We start with a 94-residue minibinder and its target, a LuxR family transcriptional regulator from Cupriavidus. Every structure and every effect on binding here comes from computation, not from experiment.

The target's sequence: MRKFNISVVLADDTPLMLSGLKCALNSISKITILASCETSQELFGTLADIKCDVVVTNYAIRGSESGDGLAYLSRLRRLHPDVKIVVLTSYKQPAIIKSVLALGVSAIVAWHDDAAEVITAILVSSAGGEYVSPQVRTALACFQSDIEQPQQLSPRESEVMRLYISGMTIGEIAALLKKGKQTISCQKMSAMRKLGIKSNADLIRYGLDSSVGQH

The starting design: SQEEENRRLVREVLEILARGEDVDPALIEILVLAAENVRSEFGRAPLRLMAAEVASGGMPRRQLKWELRKYAENFIEDEDVRERLLEKIDRLPD

In silico complex, binder last:
Amino acid sequence: MRKFNISVVLADDTPLMLSGLKCALNSISKITILASCETSQELFGTLADIKCDVVVTNYAIRGSESGDGLAYLSRLRRLHPDVKIVVLTSYKQPAIIKSVLALGVSAIVAWHDDAAEVITAILVSSAGGEYVSPQVRTALACFQSDIEQPQQLSPRESEVMRLYISGMTIGEIAALLKKGKQTISCQKMSAMRKLGIKSNADLIRYGLDSSVGQH
Amino acid sequence: SQEEENRRLVREVLEILARGEDVDPALIEILVLAAENVRSEFGRAPLRLMAAEVASGGMPRRQLKWELRKYAENFIEDEDVRERLLEKIDRLPD
């Protein structure tokens, strides 16, 4: 009987995250971890020397392509087209998710998904399939088409932004407006996308710099 | 239950931290808040390892803060808790 075995290389620039992945995956008899890489240089050097079925990687690795995850993943696809790529990401933004899928990666899973989701992604990818975890799929469903993005915030988006900038938590805003927390989070994310704001720190600076109350 | 698993993880983290000398209370706060709120199995082992690094005092503060930020971004699903954690981490002295 032929032993079914999937060879995996892990990539993340956070040593403790790599240790966590190893702990979760080492108990799976069908999966063999061949290497763990902390930089894109280390990953590409490893892939030049050994063959693996699947690379499991964070969206971006420190120092690689100046932190540009799409450039990193595009290069990985170009140099190693036969290797299946499973992307782990903390990002829920649909523009990033859509762009990663367009590069032809085999799967996208969130870091906070259950371990079963990563294992499923590895198994499906090794078999030539594609996989998007339910949490990543839900993040995609929160957004409309990106082809025509309004330059103006909707009235609800403006209200959520004002409340958030004033110091209210997502949970407090949800209670105040009698909406689910995910609805409020989606409205905040939509507003940030429309304004070109990429972080909560930038969001707070935007509110202070723009002097919203003056207009 | 998820609550029981998180309470068990909090106890484990505190036990590990108790092995250290004069551990910064701000780091204790950060690690306990993370342990209370992590849902993913992938996040439990890194948190225990991080507690051990804190207890031993061996990790440079800049690297510790970077690891803690990545942890919060990767494993803390609740946006309000995650932002609170990131704020606390940023206040740690370099």
């Amino acid at each position: 009987m032929r032993k079914f075995n999937i060879s995996v290389v892990l990539a993340d620039d956070t040593p403790l995250m790599l240790s966590g992945l190893k702990c979760a995956l080492n108990s799976i008899s069908k999966i063999t971890i061949l290497a763990s890489c902390e930089t894109s240089q280390e990953l590409f050097g490893t892939l030049a020397d050994i063959k693996c079925d699947v690379v499991v990687t964070n969206y971006a690795i420190r120092g690689s392509e100046s932190g540009d995850g799409l450039a990193y993943l595009s290069r990985l696809r170009r140099l190693h087209p036969d290797v299946k790529i499973v992307v782990l990401t903390s990002y829920k933004q649909p523009a990033i998710i859509k762009s990663v899928l367009a590069l032809g990666v085999s799967a996208i899973v969130a870091w906070h998904d259950d371990a079963a989701e990563v294992i499923t992604a590895i198994l499906v990818s090794s078999a030539g399939g594609e996989y998007v975890s339910p949490q990543v799929r839900t993040a995609l469903a929160c957004f409309q088409s990106d082809i025509e993005q309004p330059q103006q915030l909707s009235p609800r988006e403006s209200e959520v932004m004002r409340l958030y900038i004033s110091g209210m938590t997502i949970g407090e805003i949800a209670a105040l407006l009698k909406k689910g927390k995910q609805t409020i989070s989606c409205q905040k994310m939509s507003a940030m996308r429309k304004l070109g704001i990429k972080s909560n720190a930038d969001l707070i600076r935007y509110g202070l710099d723009s002097s919203v109350g003056q207009h | 239950s998820q609550e029981e698993e998180n309470r068990r993880l909090v106890r484990e983290v505190l036990e590990i931290l108790a092995r250290g000398e004069d551990v910064d209370p701000a780091l204790i706060e950060i690690l306990v808040l993370a342990a209370e709120n992590v849902r993913s199995e992938f996040g439990r082992a890194p948190l225990r390892l991080m507690a051990a690094e804190v207890a031993s005092g061996g990790m440079p503060r800049r690297q510790l803060k970077w690891e803690l930020r990545k942890y919060a971004e990767n494993f803390i699903e609740d946006e309000d808790v995650r932002e609170r954690l990131l704020e606390k981490i940023d206040r740690l002295p370099d």

The binder meets the target with three helices. Helix 3 lies along a largely hydrophobic stretch of the target, from L16 to A24, and reaches over to A115. Helix 4 covers target T14, L16, M17 and W111. An acidic run leading into helix 5 faces a separate patch, which includes target T169 to G171, K181 and K188. Each step mutates the binder, always beginning from the best design so far and being compared with it.

## Step 1: E41S

Binder E41, on helix 3, rests against target A115, and this mutation shortens it to serine. Bottom line on E41S: improved predicted binding.

The serine makes a hydrogen bond to target D114. A small hydroxyl plausibly suits that acidic neighbour better than another negative charge does. We carry E41S forward.

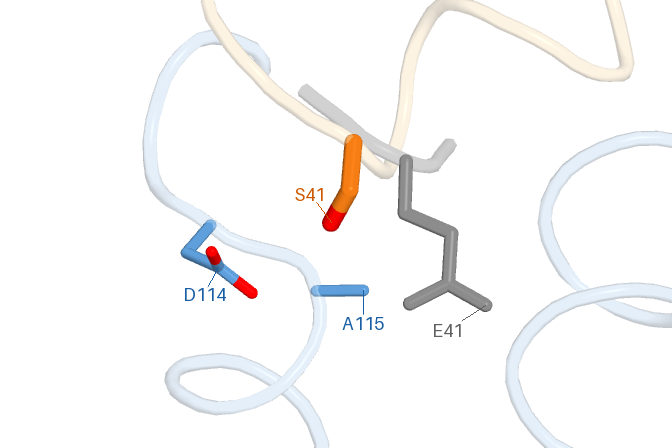
E41S beside target D114 and A115, with the old side chain in gray, the new one in orange and the target's residues in blue. In every panel, a dashed line is a polar contact in that particular model; the text follows the consensus of the predictions, so the two can differ.

## Step 2: K70L and E77N

Binder K70, on helix 4, forms a salt bridge with target D13 and touches T14. Binder E77, in the following loop, lies against target Y91 and H112. Upon K70L and E77N, the complex is predicted to form far less readily.

The leucine reaches target T14 and M17 but cannot pair with D13, and the asparagine keeps only H112. Binder S41 also loses its hydrogen bond. The missing salt bridge is a reasonable suspect, though we cannot separate the two mutations. Neither is kept.

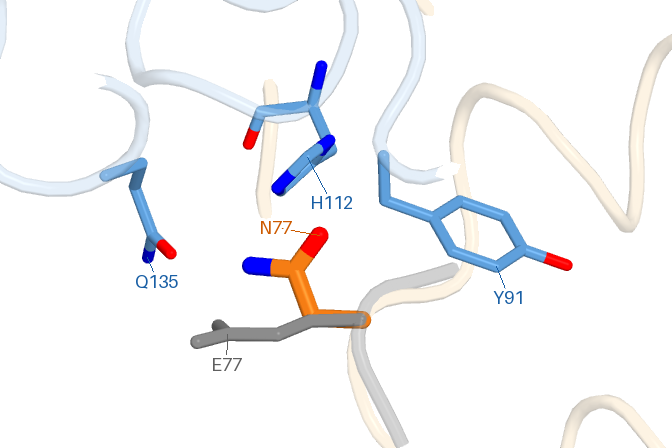
E77N with target Y91, H112 and Q135.

## Step 3: A45M

On helix 3, binder A45 touches target C23. From what the model says, A45M likely has no real effect on binding.

Methionine meets the same cysteine and finds no other partner, while a hydrogen bond and a packing contact slip elsewhere. The extra length seems to buy nothing, so alanine stays.

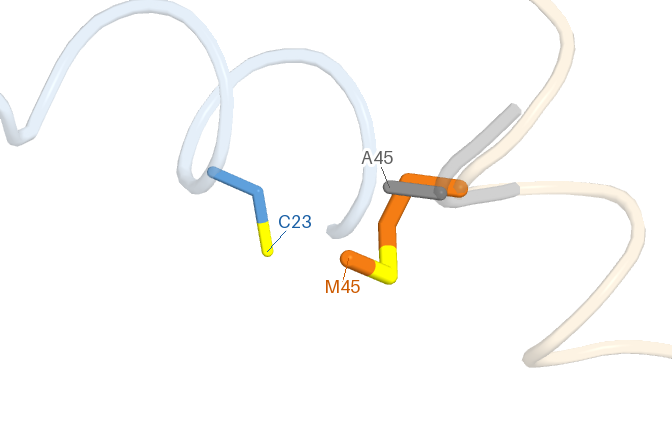
A45M next to target C23.

## Step 4: D80M

Binder D80, on helix 5, sits against target T169 and I170 and hydrogen-bonds to the backbone of I170 and G171. Bottom line on D80M: poorer binding in the prediction.

Methionine finds no lasting contact with the target. A carboxylate is a good acceptor for backbone NH groups, and a greasy side chain probably cannot stand in for it here. We keep the aspartate.

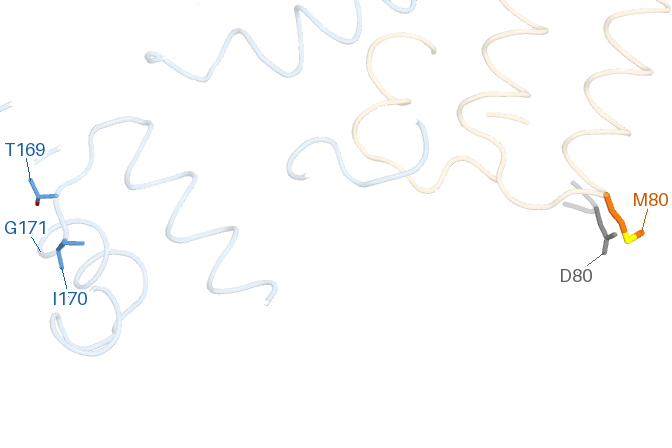
D80M with target T169, I170 and G171.

## Step 5: W66Q and E73R

Both positions are on helix 4. Binder W66 lies across target D13, T14 and R62, and binder E73 forms a salt bridge with target K92. With W66Q and E73R, the complex is expected to form less readily.

The glutamine holds no steady partner, and the arginine only grazes target S90. Binder K70 gains a salt bridge to target D12, evidently not enough to compensate. The cost could come from losing the broad ring, from reversing a charge next to a lysine, or from both. We drop the pair.

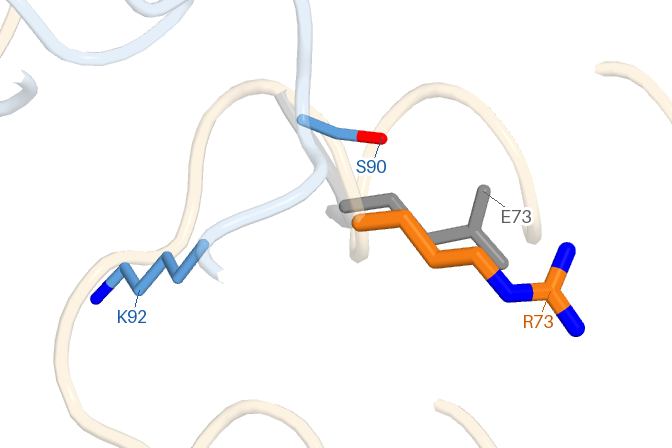
E73R near target S90 and K92.

## Step 6: E67A

Binder E67, also on helix 4, nestles against target T14 and L16 and hydrogen-bonds to the L16 backbone. From what the model says, E67A likely diminishes binding by a large margin.

The binder can no longer be placed with confidence, so we have no new contacts to read. My inference is that the glutamate anchors helix 4 through that backbone bond, which alanine's methyl group cannot make. E67 stays.

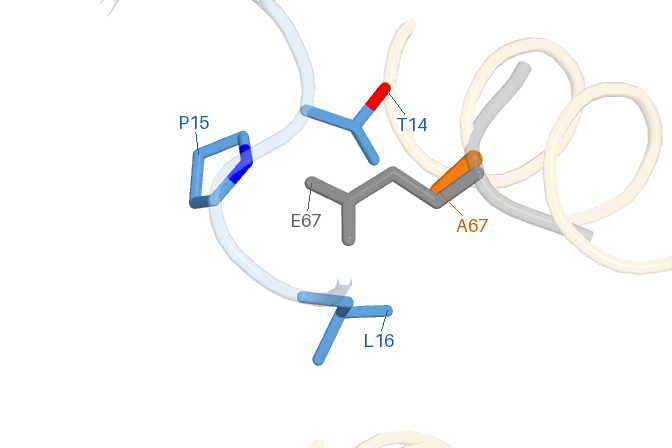
E67A with target T14, P15 and L16.

## Step 7: P46W and E73I

Binder P46, in helix 3, touches target L16 and G20, while binder E73 pairs with target K92. Bottom line on P46W with E73I: poorer computed binding.

The tryptophan spreads over target M17, G20, L21 and W111, but its binder neighbours S40, F42 and A45 each lose a contact. The isoleucine just brushes target S90, and target K92, without its salt bridge, now has the like charge of binder R82 close by. Crowding and charge repulsion may both contribute. Neither mutation goes forward.

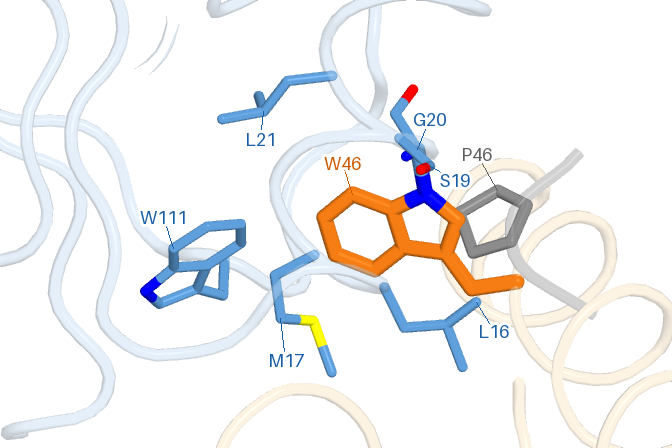
P46W among target L16, M17, S19, G20, L21 and W111.

## Step 8: N74W and F75I

Binder N74 and F75, at the end of helix 4, both contact target M17 and W111, and N74 shares a backbone-to-backbone hydrogen bond with target H112. Upon N74W and F75I, the modelled complex forms less readily.

The tryptophan keeps the backbone bond and touches target D12, T14, N58 and W111, and the isoleucine retains both of the phenylalanine's partners. Contacts around helix 3 shift, with some gained and some lost. Perhaps the new shapes seat the binder less well, but the contacts don't settle it. We keep neither.

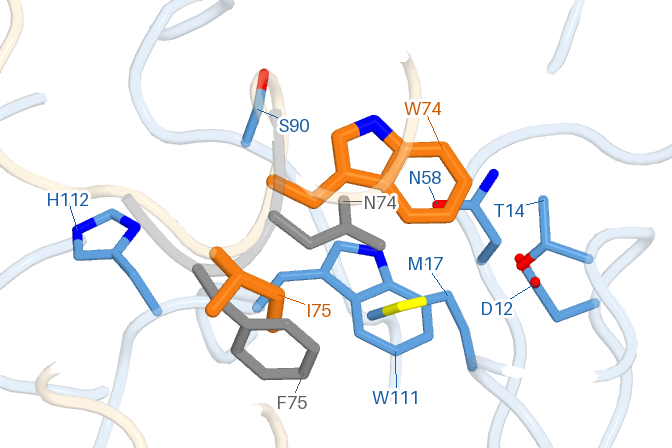
N74W and F75I with target D12, T14, M17, N58, S90, W111 and H112.

## Step 9: L49A and E83L

Binder L49, on helix 3, leans on target S19, and binder E83, on helix 5, is only just in reach of target N200. The model suggests that L49A with E83L likely diminishes binding.

The new leucine does settle against N200, but the alanine leaves S19 and merely skims target L16. Binder P46 and Y71 lose their hold on L16 as well. Thinner packing there may be the cause, although neither mutation is tested alone. Both are set aside.

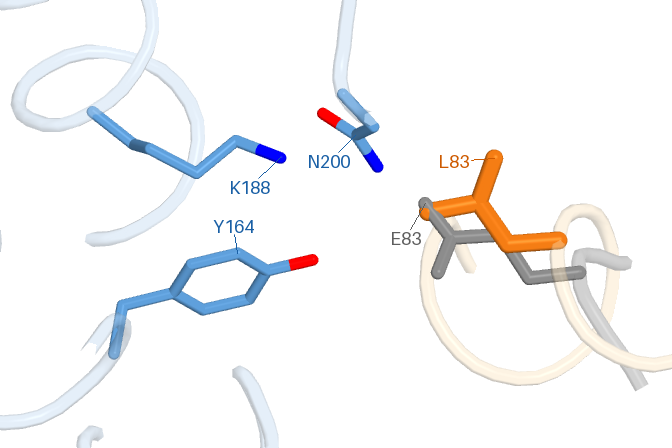
E83L with target Y164, K188 and N200.

## Step 10: P46T

We return to binder P46, against target L16 and G20, and make it threonine. Bottom line on P46T: greatly improved predicted binding.

The threonine touches only L16. Binder F42 now reaches target G20 and binder E79 reaches target I170, while binder S40 and A45 give up contacts. That exchange hardly explains so large a gain. One possibility is that replacing proline restores a backbone NH and relaxes helix 3, without the bulk of tryptophan. P46T joins E41S in the best design so far.

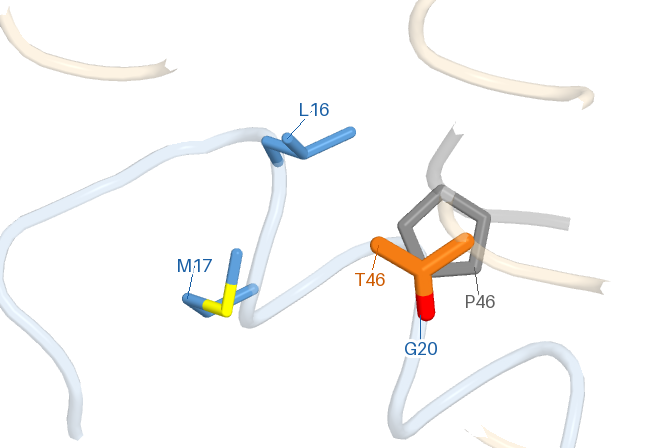
P46T beside target L16, M17 and G20.

## Step 11: F75K

The ring of binder F75 rests on target M17 and W111. Upon F75K, the complex is predicted to form far less readily.

No reliable placement of the binder emerges. Methionine and tryptophan offer a nonpolar surface, and putting a charge against it probably costs hydration while sacrificing the ring's packing. Phenylalanine stays.

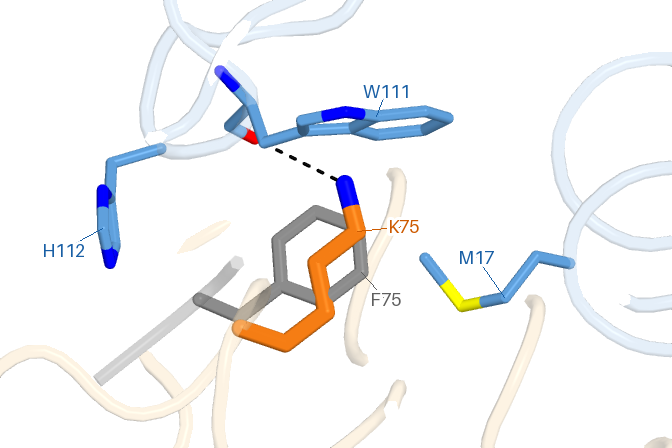
F75K with target M17, W111 and H112.

## Step 12: E67L and F75Y

Binder E67 contacts target T14 and L16, including the L16 backbone, and binder F75 covers target M17 and W111. From what the model says, E67L with F75Y likely diminishes binding sharply.

Again the binder's position is too uncertain for us to read contacts. Leucine, like alanine, cannot make the glutamate's hydrogen bond, which might be explanation enough. Whether tyrosine alone would be tolerated remains open. Both mutations are discarded.

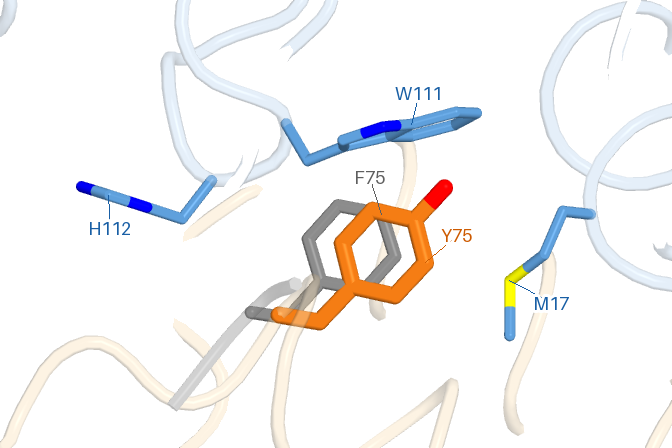
F75Y with target M17, W111 and H112.

## Step 13: F42L and A45I

On helix 3, binder F42 contacts target G20, L21, A24, W111, A115 and V118, while binder A45 now scarcely reaches target C23. Bottom line on F42L with A45I: improved binding, as computed.

The leucine keeps target L21, W111 and A115, and the isoleucine covers C23 and A24. Binder S41 adds hydrogen bonds, from its own backbone to target D114 and to the backbone of target A115. Redistributing hydrophobic bulk may let the helix sit more snugly, but the credit belongs to the pair. Both go forward.

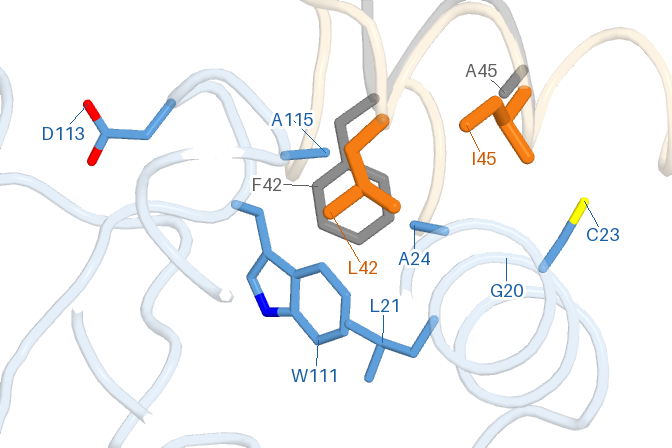
F42L and A45I with target G20, L21, C23, A24, W111, D113 and A115.

## Step 14: E79D

Binder E79, on helix 5, touches target I170, hydrogen-bonds to S185 and forms a salt bridge with K188. With E79D, the complex is expected to form about as readily.

The shorter side chain keeps no stable contact, and binder D78 and D80 lose some of theirs. The contacts don't explain why this costs so little, though polar interactions that compete with water often have small net value. We retain glutamate.

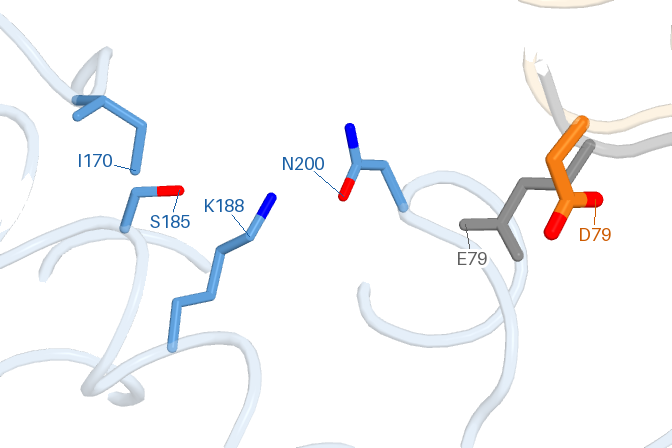
E79D with target I170, S185, K188 and N200.

## Step 15: F75D

Now binder F75, on target M17 and W111, becomes aspartate. According to the model, F75D likely weakens binding a great deal.

The aspartate makes only glancing contact with target M17, W111 and H112, and the packing around target L16 rearranges. Taken with the lysine result, this suggests that the patch needs nonpolar cover and tolerates neither charge. The mutation is not kept.

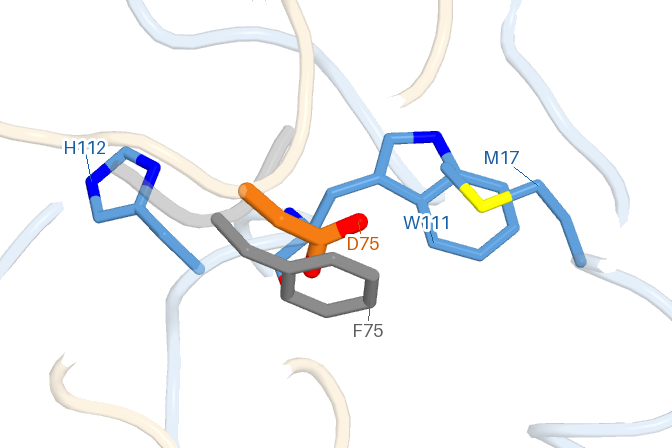
F75D with target M17, W111 and H112.

## Step 16: E79N

This mutation shortens and neutralizes binder E79, the partner of target I170, S185 and K188. Bottom line on E79N: predicted binding essentially unaffected.

Asparagine has no persistent target partner, and binder D80 loses part of its grip. As with aspartate, the glutamate's contacts appear dispensable. With nothing gained, E79 remains.

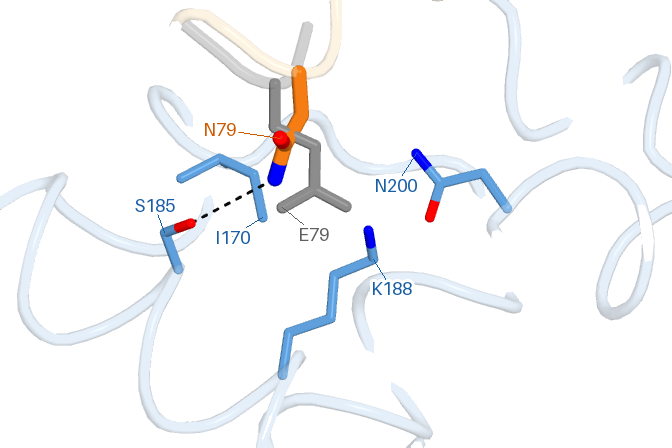
E79N with target I170, S185, K188 and N200.

## What this target wants

The best design overall carries E41S, F42L, A45I and P46T. It is predicted to bind far better than the start, and its interface is modelled with confidence.

Its sequence: SQEEENRRLVREVLEILARGEDVDPALIEILVLAAENVRSSLGRITLRLMAAEVASGGMPRRQLKWELRKYAENFIEDEDVRERLLEKIDRLPD

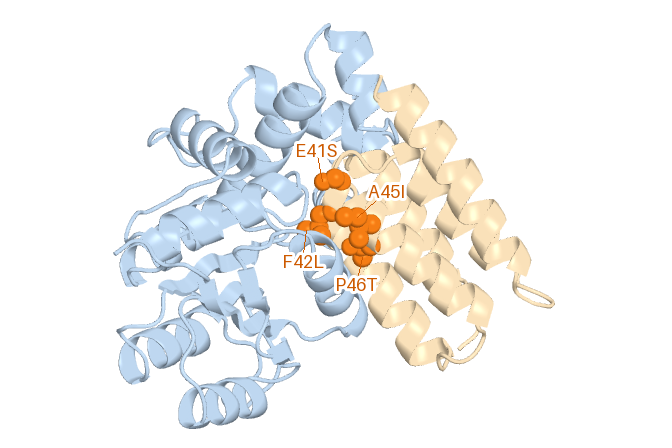
The whole final complex, with the target in pale blue, the binder in pale orange and the side chains that differ from the start as orange spheres.

The predictions favor three anchors on the binder: glutamate at 67 for the backbone of target L16, phenylalanine at 75 for target M17 and W111, and aspartate at 80 for the backbone of target I170 and G171. Along helix 3, they favor a small hydrogen-bonding serine at 41 beside target D114, threonine in place of proline at 46, and leucine at 42 together with isoleucine at 45 on the hydrophobic surface. Position 79 looks forgiving, at least among the polar residues tried.

They argue against a charge at 75, and against nonpolar replacements at 67 or 80. More tentatively, because these mutations come in pairs, they favor keeping binder L49, W66, K70 and E73, and avoiding tryptophan at 46 or 74. In these models, the size and chemistry of a side chain seem to matter more than how much of the target it touches.